# Designing a minibinder against ribonuclease VapC

A threonine in a loop of ribonuclease VapC, from Actinomycetes, sits where the helix and first strand of a 69-residue minibinder meet the target. Around it lie histidines, leucines and scattered charged side chains.

Target sequence: MTDSTYLPDVNVLFAAHVTGHPHHDVALSWLRLTSRYATCGTTEHGMIRLLSNPAANPDVTTAQAMTALTALRSRRQHTFWRDDTSLAEPLVDTTRMVGHKQVTDFHLLNLAAHYNGVLVTLDGKLERALSPADRKHILTLQP

Starting binder: MSEKEKLFEEAMRLSKKLVKKFGSNINIMFNIDDDDLIINIFSFVGGKVRVKELKVNEENIKILRELVK

In silico complex, binder last:
């Protein structure tokens, strides 16, 4: 239980770094205090894109977003998970995937299941959509 | 709560106050550096973006408190 590795999704990573985000406090506190967390190619790519998106985070360059990622990766609590799973060979019940907007969420959930870890999200709707058996692989942060 | 964690909570509180006070003229990021927090304050002044970097410690908390006033 306490030795699980947690995979924060892109929105958790963004919220943790950006003071103006409504969930900044819970996300930053969680990221600071978690004993073991992972990033993967998908979440690292998404983090850089969102932190440097002027509509979402004004005045922040791609170089500054890369600095934040490097710092995140440098902590002793960090591990990297290769994106080497496929939803064509799912470890989770993908019949619960409603539409195209959930594809990345289910990819990350499937990856967390593969690494016997836990996807961390700010969106409780995803957790409620899952089968009971799959809910052990998700944690929704509460504000 | 440790003294270090009290400083971190205060920095988060003051940063939200700064964002509320200065609106679209300011953006504030937190980066985690090992067991420390680093604040980057992005200010739009005179058509240019200025970036100020502050490690969260007792000295820099006083700076944040003054900026909030």
């Amino acid at each position: 239980m306490t030795d699980s590795t947690y995979l924060p999704d892109v929105n958790v990573l963004f919220a943790a770094h950006v003071t103006g985000h409504p969930h900044h406090d819970v996300a930053l506190s969680w990221l600071r205090l978690t004993s073991r967390y992972a990033t993967c190619g998908t979440t690292e790519h998404g983090m850089i894109r969102l932190l440097s998106n002027p509509a979402a985070n004004p005045d922040v360059t791609t170089a500054q977003a890369m600095t934040a990622l490097t710092a995140l990766r440098s902590r002793r609590q960090h591990t990297f998970w290769r994106d080497d799973t496929s939803l064509a060979e799912p470890l989770v019940d993908t019949t619960r995937m409603v539409g195209h907007k959930q594809v990345t969420d289910f990819h990350l959930l499937n990856l967390a299941a593969h690494y016997n870890g836990v996807l961390v999200t700010l969106d409780g709707k995803l957790e409620r959509a899952l089968s009971p058996a799959d809910r052990k692989h998700i944690l929704t942060l509460q504000p | 709560m440790s003294e270090k964690e009290k400083l971190f909570e205060e920095a988060m509180r003051l940063s939200k106050k700064l964002v509320k006070k200065f609106g679209s003229n300011i953006n504030i990021m937190f980066n985690i550096d090992d067991d420390d927090l680093i604040i980057n304050i992005f200010s739009f002044v005179g058509g240019k973006v200025r970036v100020k970097e502050l490690k969260v410690n007792e000295e820099n908390i006083k700076i944040l408190r003054e900026l909030v006033k």

Every structure and outcome here reflects how a predictive model sees the interface, and none is a laboratory measurement. Each round makes substitutions in the template, the best binder so far, and is compared with it.

Initially, the binder's first strand forms backbone hydrogen bonds with target H17 and T19. Its helix lies along target T19, D25, L28 and R32, while its other strands reach target D59, V60 and Q64.

## The first strand and the helix beside it

Round 1 makes F30Y, and predicted binding is far weaker. In the template, this first-strand phenylalanine rests against target H24 and L28 while its backbone pairs with target H17. With tyrosine, the model cannot place the binder reliably. The added hydroxyl may lack room or a partner, but there is no trustworthy structure to confirm this.

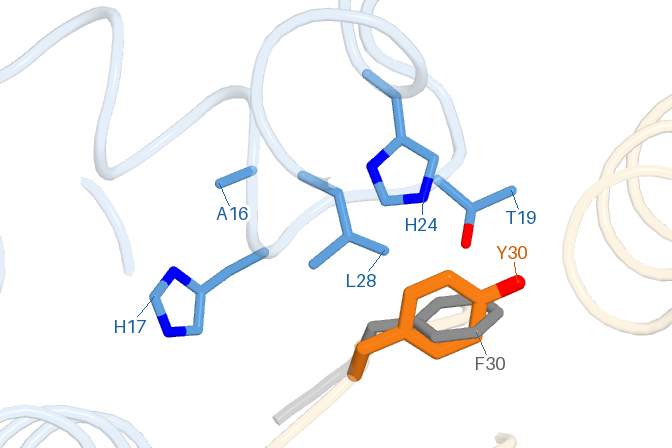
F30Y laid onto the template's pose near target H17, T19, H24 and L28, with the old side chain gray, the new one orange and target residues blue. In every panel, a dashed line is a polar contact in that particular model; a bond that most other predictions lack is treated as absent in the text.

Round 2 combines E5P, I28K and L37A, and the variant is predicted to bind much worse, again with an uncertain pose. Binder E5 only grazes the target, but I28 hydrogen-bonds and packs with target T19, and L37 covers target L28 and R32. A helix proline, a new charge and a shortened hydrophobic side chain could each be responsible.

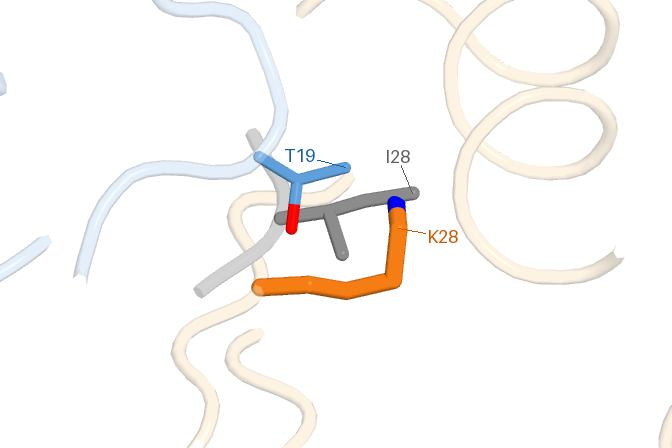
I28K beside target T19.

N31E, in round 3, is predicted to be strongly deleterious. The first-strand asparagine touches target A68, and glutamate reaches target A71 too, while binder I32 loses target R32. Alanines offer a carboxylate no compensating charge, so the wider contact may come at the cost of shedding water.

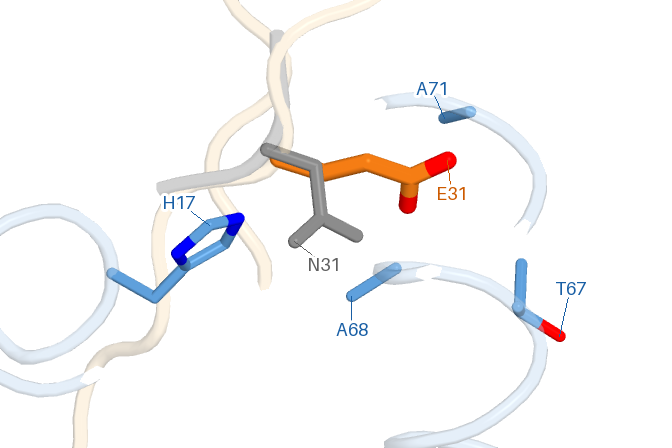
N31E with target H17, T67, A68 and A71.

With M12S in round 4, the binder is far less likely to bind, by the model. Methionine extends from the helix onto target D25 and L28. Serine hydrogen-bonds to D25 but leaves L28, and binder V19 slips off target T19. A small polar contact appears to be a poor exchange for hydrophobic coverage.

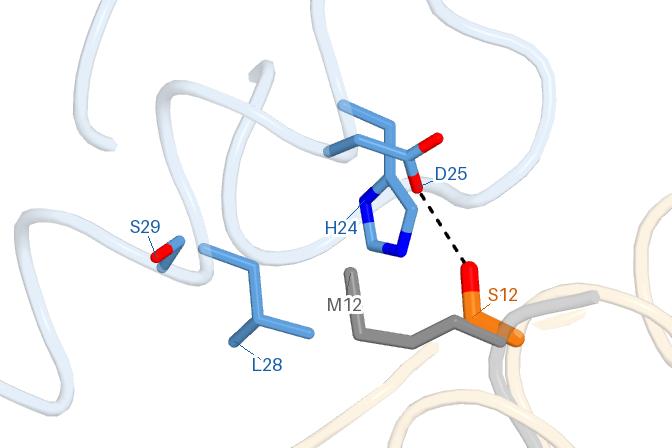
M12S with target H24, D25, L28 and S29.

Round 5 makes F30W, and predicted binding is stronger. Tryptophan keeps the backbone pairing with target H17 and the packing on H24 and L28. It adds packing on H17 and hydrogen bonds to target T19 and H24. Binder S15 also gains a hydrogen bond to T19, although binder I28 loses one. The broad, hydrogen-bonding indole seems to suit this partly polar pocket, so bulk alone is unlikely to explain the tyrosine result. F30W enters the template.

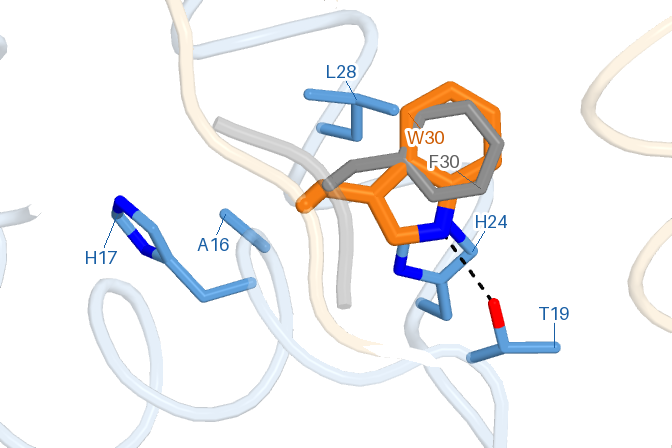
F30W with target A16, H17, T19, H24 and L28.

## The loop after the first strand

Round 6 introduces D33L, which is predicted to be neutral. The loop aspartate has no lasting target contact, whereas leucine settles against target A71, and binder M29 picks up target H17. These additions bring no clear advantage, and the template is unchanged.

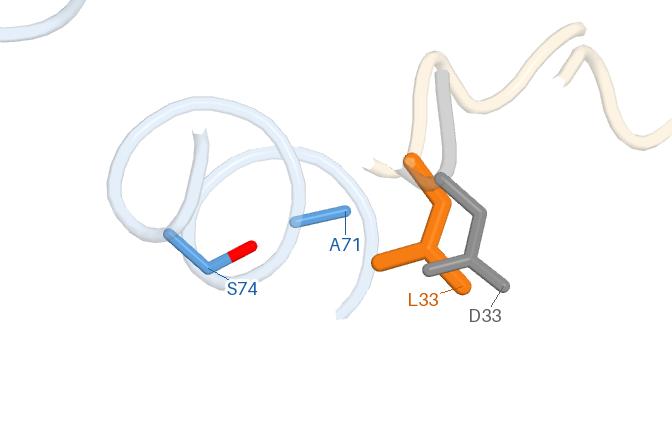
D33L near target A71 and S74.

In round 7, M12I, D33L and K52Y leave predicted binding about the same. Isoleucine preserves the helix's contact with target L28, leucine again meets target A71, and binder position 52 stays off the interface. Binder M29 gains target H17 and Q64, while W30 loses target H24 and L28. The gains and losses may cancel, and nothing is carried forward.

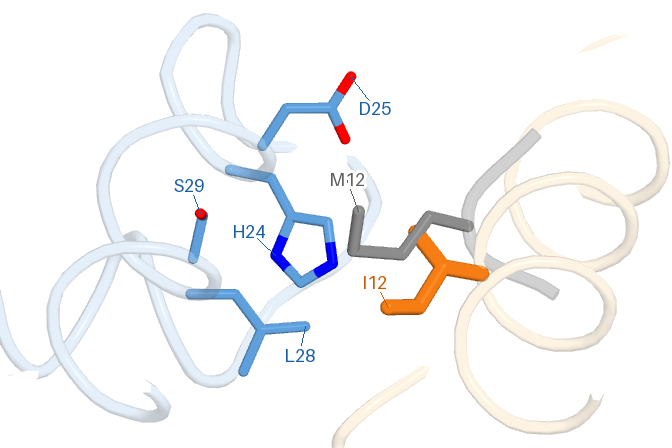
M12I with target H24, D25, L28 and S29.

## The face against target L28 and R32

Round 8 brings F8Y, L37Q and V49T, and the variant is predicted to bind worse. Tyrosine keeps the helix's packing on target R32, and threonine adds a hydrogen bond from the third strand to target D59. On the second strand, glutamine abandons target L28 and only brushes R32. Lost hydrophobic cover is a plausible cause, though it is not isolated.

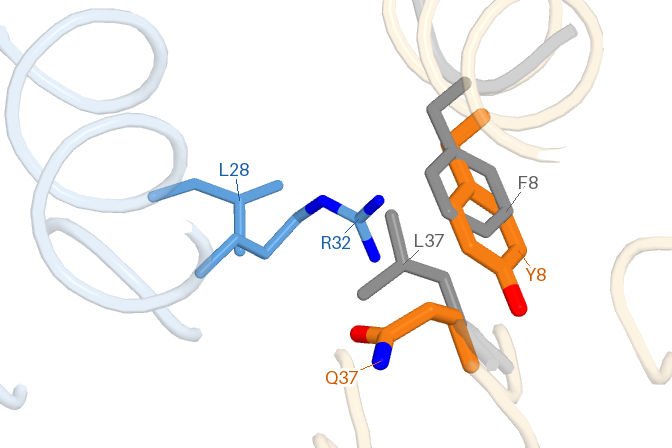
L37Q and F8Y beside target L28 and R32.

E5D, L37V and V51F, together in round 9, are predicted to be deleterious. Aspartate retains the salt bridge that E5 now makes with target R32, and binder position 51 stays marginal to target Q64. Valine seems too short to replace leucine, missing target L28 and scarcely reaching R32. Binder S15 also loses target T19, so the cost may be shared.

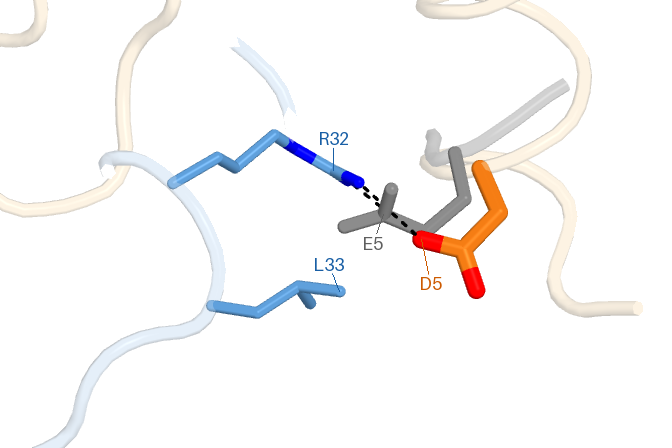
E5D near target R32 and L33.

## The target loops around T19 and D59

Round 10 tests K16R, I28M and F42H, and predicted binding is weaker. Arginine keeps the helix's salt bridge to target D25. Methionine keeps the backbone bond to target T19 but loses isoleucine's packing there. On the second strand, histidine trades phenylalanine's packing on target D59, V60 and Q64 for hydrogen bonds to D59. Those polar contacts may not repay the lost surface.

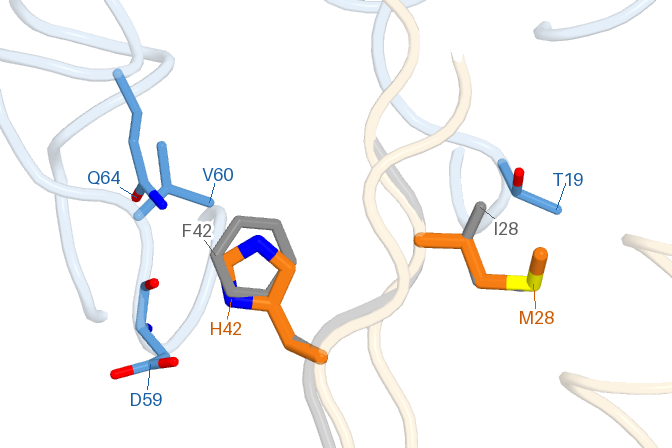
F42H and I28M with target T19, D59, V60 and Q64.

In round 11, F8L, N27R and F42L make the binder much less likely to bind, by the model. Leucine in the helix covers target L28 as well as R32. Arginine, however, merely rests on target P58, giving up asparagine's hydrogen bonds to target N57 and the P58 backbone. Leucine at binder position 42 hardly reaches target V60 and Q64. Both losses fall around the same target loop and may compound each other.

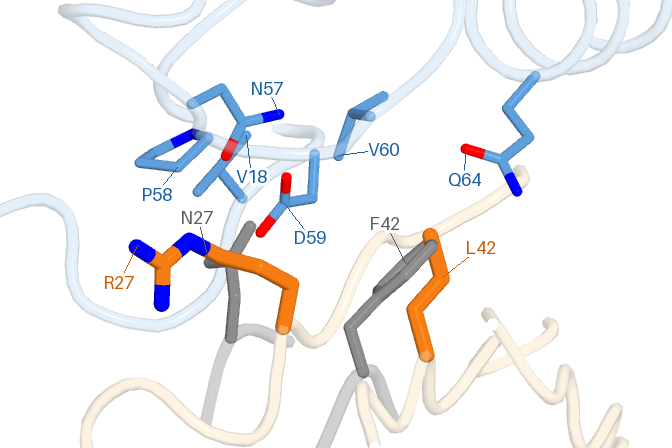
N27R and F42L with target N57, P58, D59, V60 and Q64.

Round 12 combines E9P, S15A and I28M, with a large drop in predicted binding. Proline replaces a glutamate that only skims target S29, and may distort the helix. Alanine removes serine's hydrogen bond to target T19, and methionine now loses even the backbone pairing there. Both helix and strand thus loosen around that threonine, though no single substitution can be blamed.

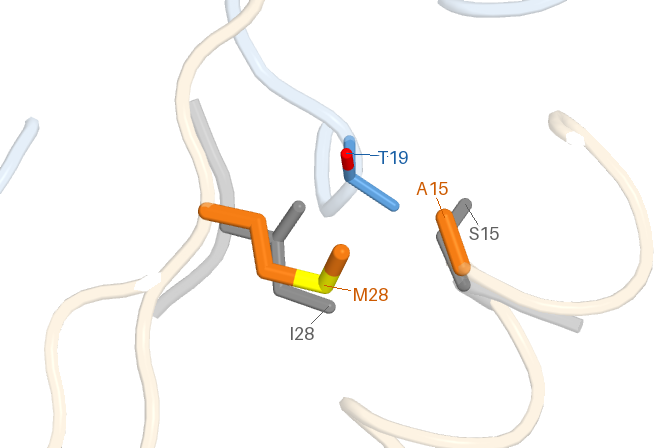
I28M and S15A beside target T19.

With S15T, K16L and V51I in round 13, the variant is predicted to bind far worse, and no dependable pose emerges. Leucine cannot form lysine's salt bridge with target D25, and branched threonine may crowd serine's place against target T19. Binder V51 has little target contact to lose. Without a reliable structure, these explanations remain tentative.

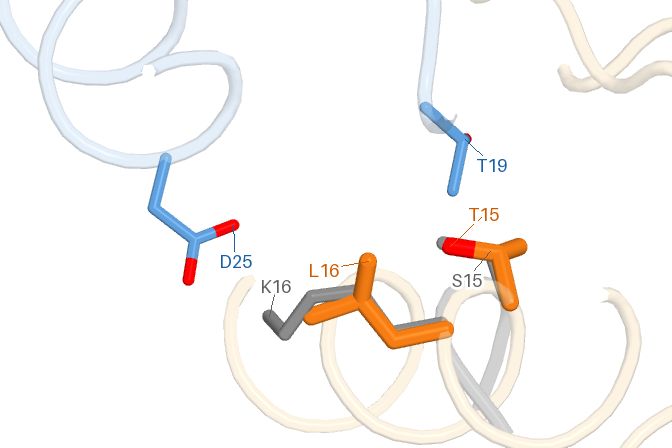
K16L and S15T laid onto the template's pose near target T19 and D25.

## The helix over target H24 and D25

Round 14 makes M12F, D35N and L37Y, and predicted binding is weaker. Phenylalanine extends methionine's contact with target L28 to H24 and D25, but binder W30 loses its hydrogen bond to H24 and binder S15 leaves target T19. The ring may be crowding its neighbors. Tyrosine keeps target R32 but loses L28, while the loop asparagine gives up only a faint contact with target Q77.

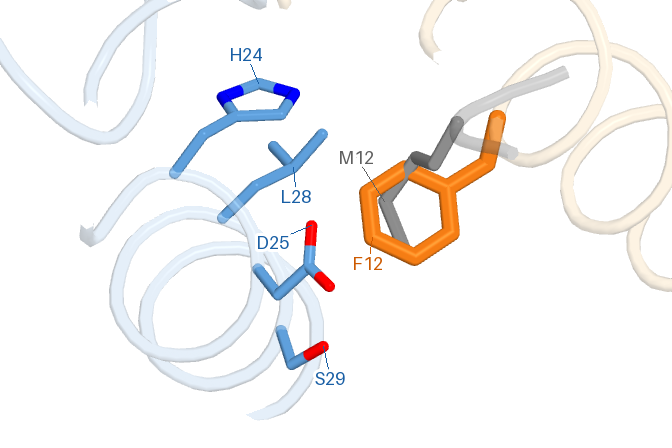
M12F with target H24, D25, L28 and S29.

## The strands near target N57 and V60

N27F, in round 15, is predicted to be deleterious. At the start of the first strand, phenylalanine packs against target V18, N57 and V60 but cannot reproduce asparagine's hydrogen bonds to N57 and the target P58 backbone. Binder M29 also loses V60. This single substitution suggests that the small amide is worth more here than added hydrophobic surface.

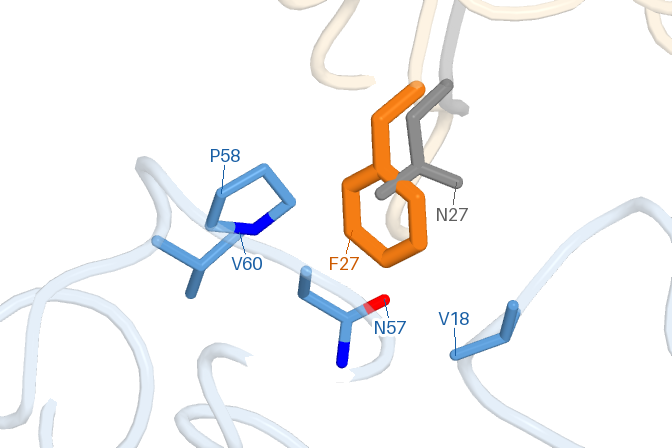
N27F with target V18, N57, P58 and V60.

Round 16 joins N27V, M29I and V49L, and the variant is less likely to bind, by the model. Isoleucine keeps methionine's contacts with target L51 and V60, and leucine keeps valine's contact with target D59. Valine at binder position 27 touches target N57 and P58 without hydrogen-bonding. That loss is the likeliest cause, in line with the previous round.

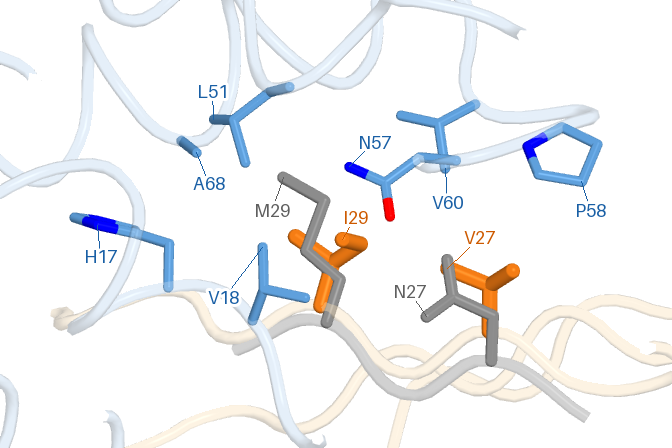
M29I and N27V with target L51, N57, P58 and V60.

## The charged flanks at target R32 and D59

Round 17 combines F8M, D33L and F44R, and predicted binding is stronger. Flexible methionine covers target L28 as well as R32, where phenylalanine reaches only R32. The loop leucine packs on target A71, and its backbone hydrogen-bonds to R32. On the second strand, arginine replaces a phenylalanine with no lasting target contact and forms a salt bridge with target D59, though binder E5 loses its bridge to R32. D33L is neutral alone, which points toward F8M, F44R or the combination. All three enter the template.

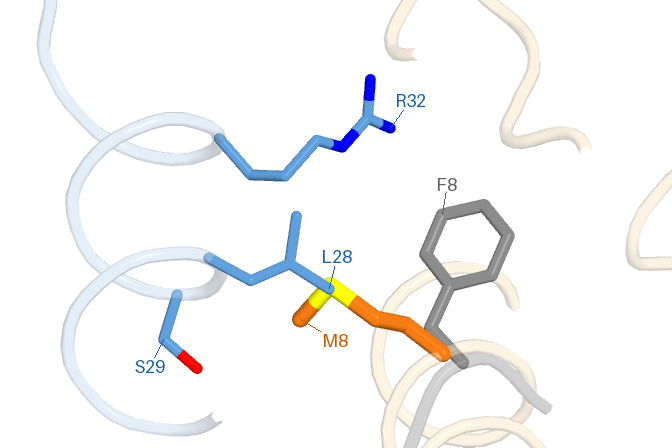
F8M with target L28, S29 and R32.

## What the target wants

The best design carries F8M, F30W, D33L and F44R. It is predicted to bind far better than the starting binder, with a confidently modelled interface.

Final binder: MSEKEKLMEEAMRLSKKLVKKFGSNINIMWNILDDDLIINIFSRVGGKVRVKELKVNEENIKILRELVK

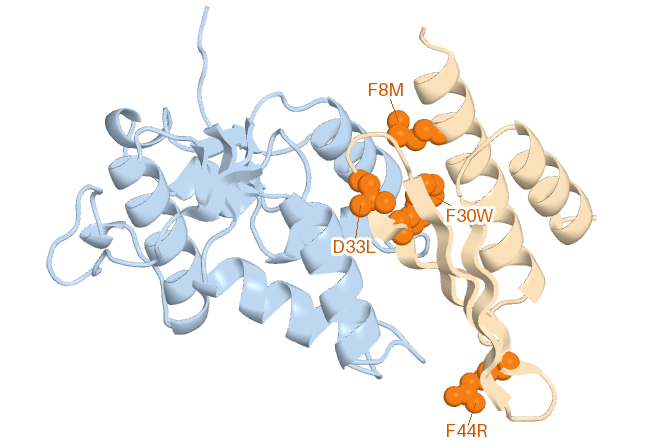
The final complex, with the target pale blue, the binder pale orange and side chains that differ from the start as orange spheres.

The predictions favor a first strand paired with the backbone of target H17 and T19, with tryptophan at binder position 30 in the pocket beside target H24. They favor asparagine at binder position 27 to bond with target N57 and P58, and a medium-sized hydrophobic side chain at position 12 to cover target L28.

Evidence from combined substitutions is less direct. It supports keeping binder S15 and I28 against target T19, L37 beside target R32, and F42 over target V60. The best model also places binder M8 over target L28 and R32, and pairs binder K16 with target D25, binder R44 with target D59, and binder D34 and D35 with target R76.

The predictions disfavor tyrosine at binder position 30, glutamate at 31, serine at 12 and hydrophobic replacements at 27. Helix prolines appear only in much weaker predicted binders, though never alone. Throughout, an added contact is a poor guide unless the existing packing and hydrogen bonds largely survive.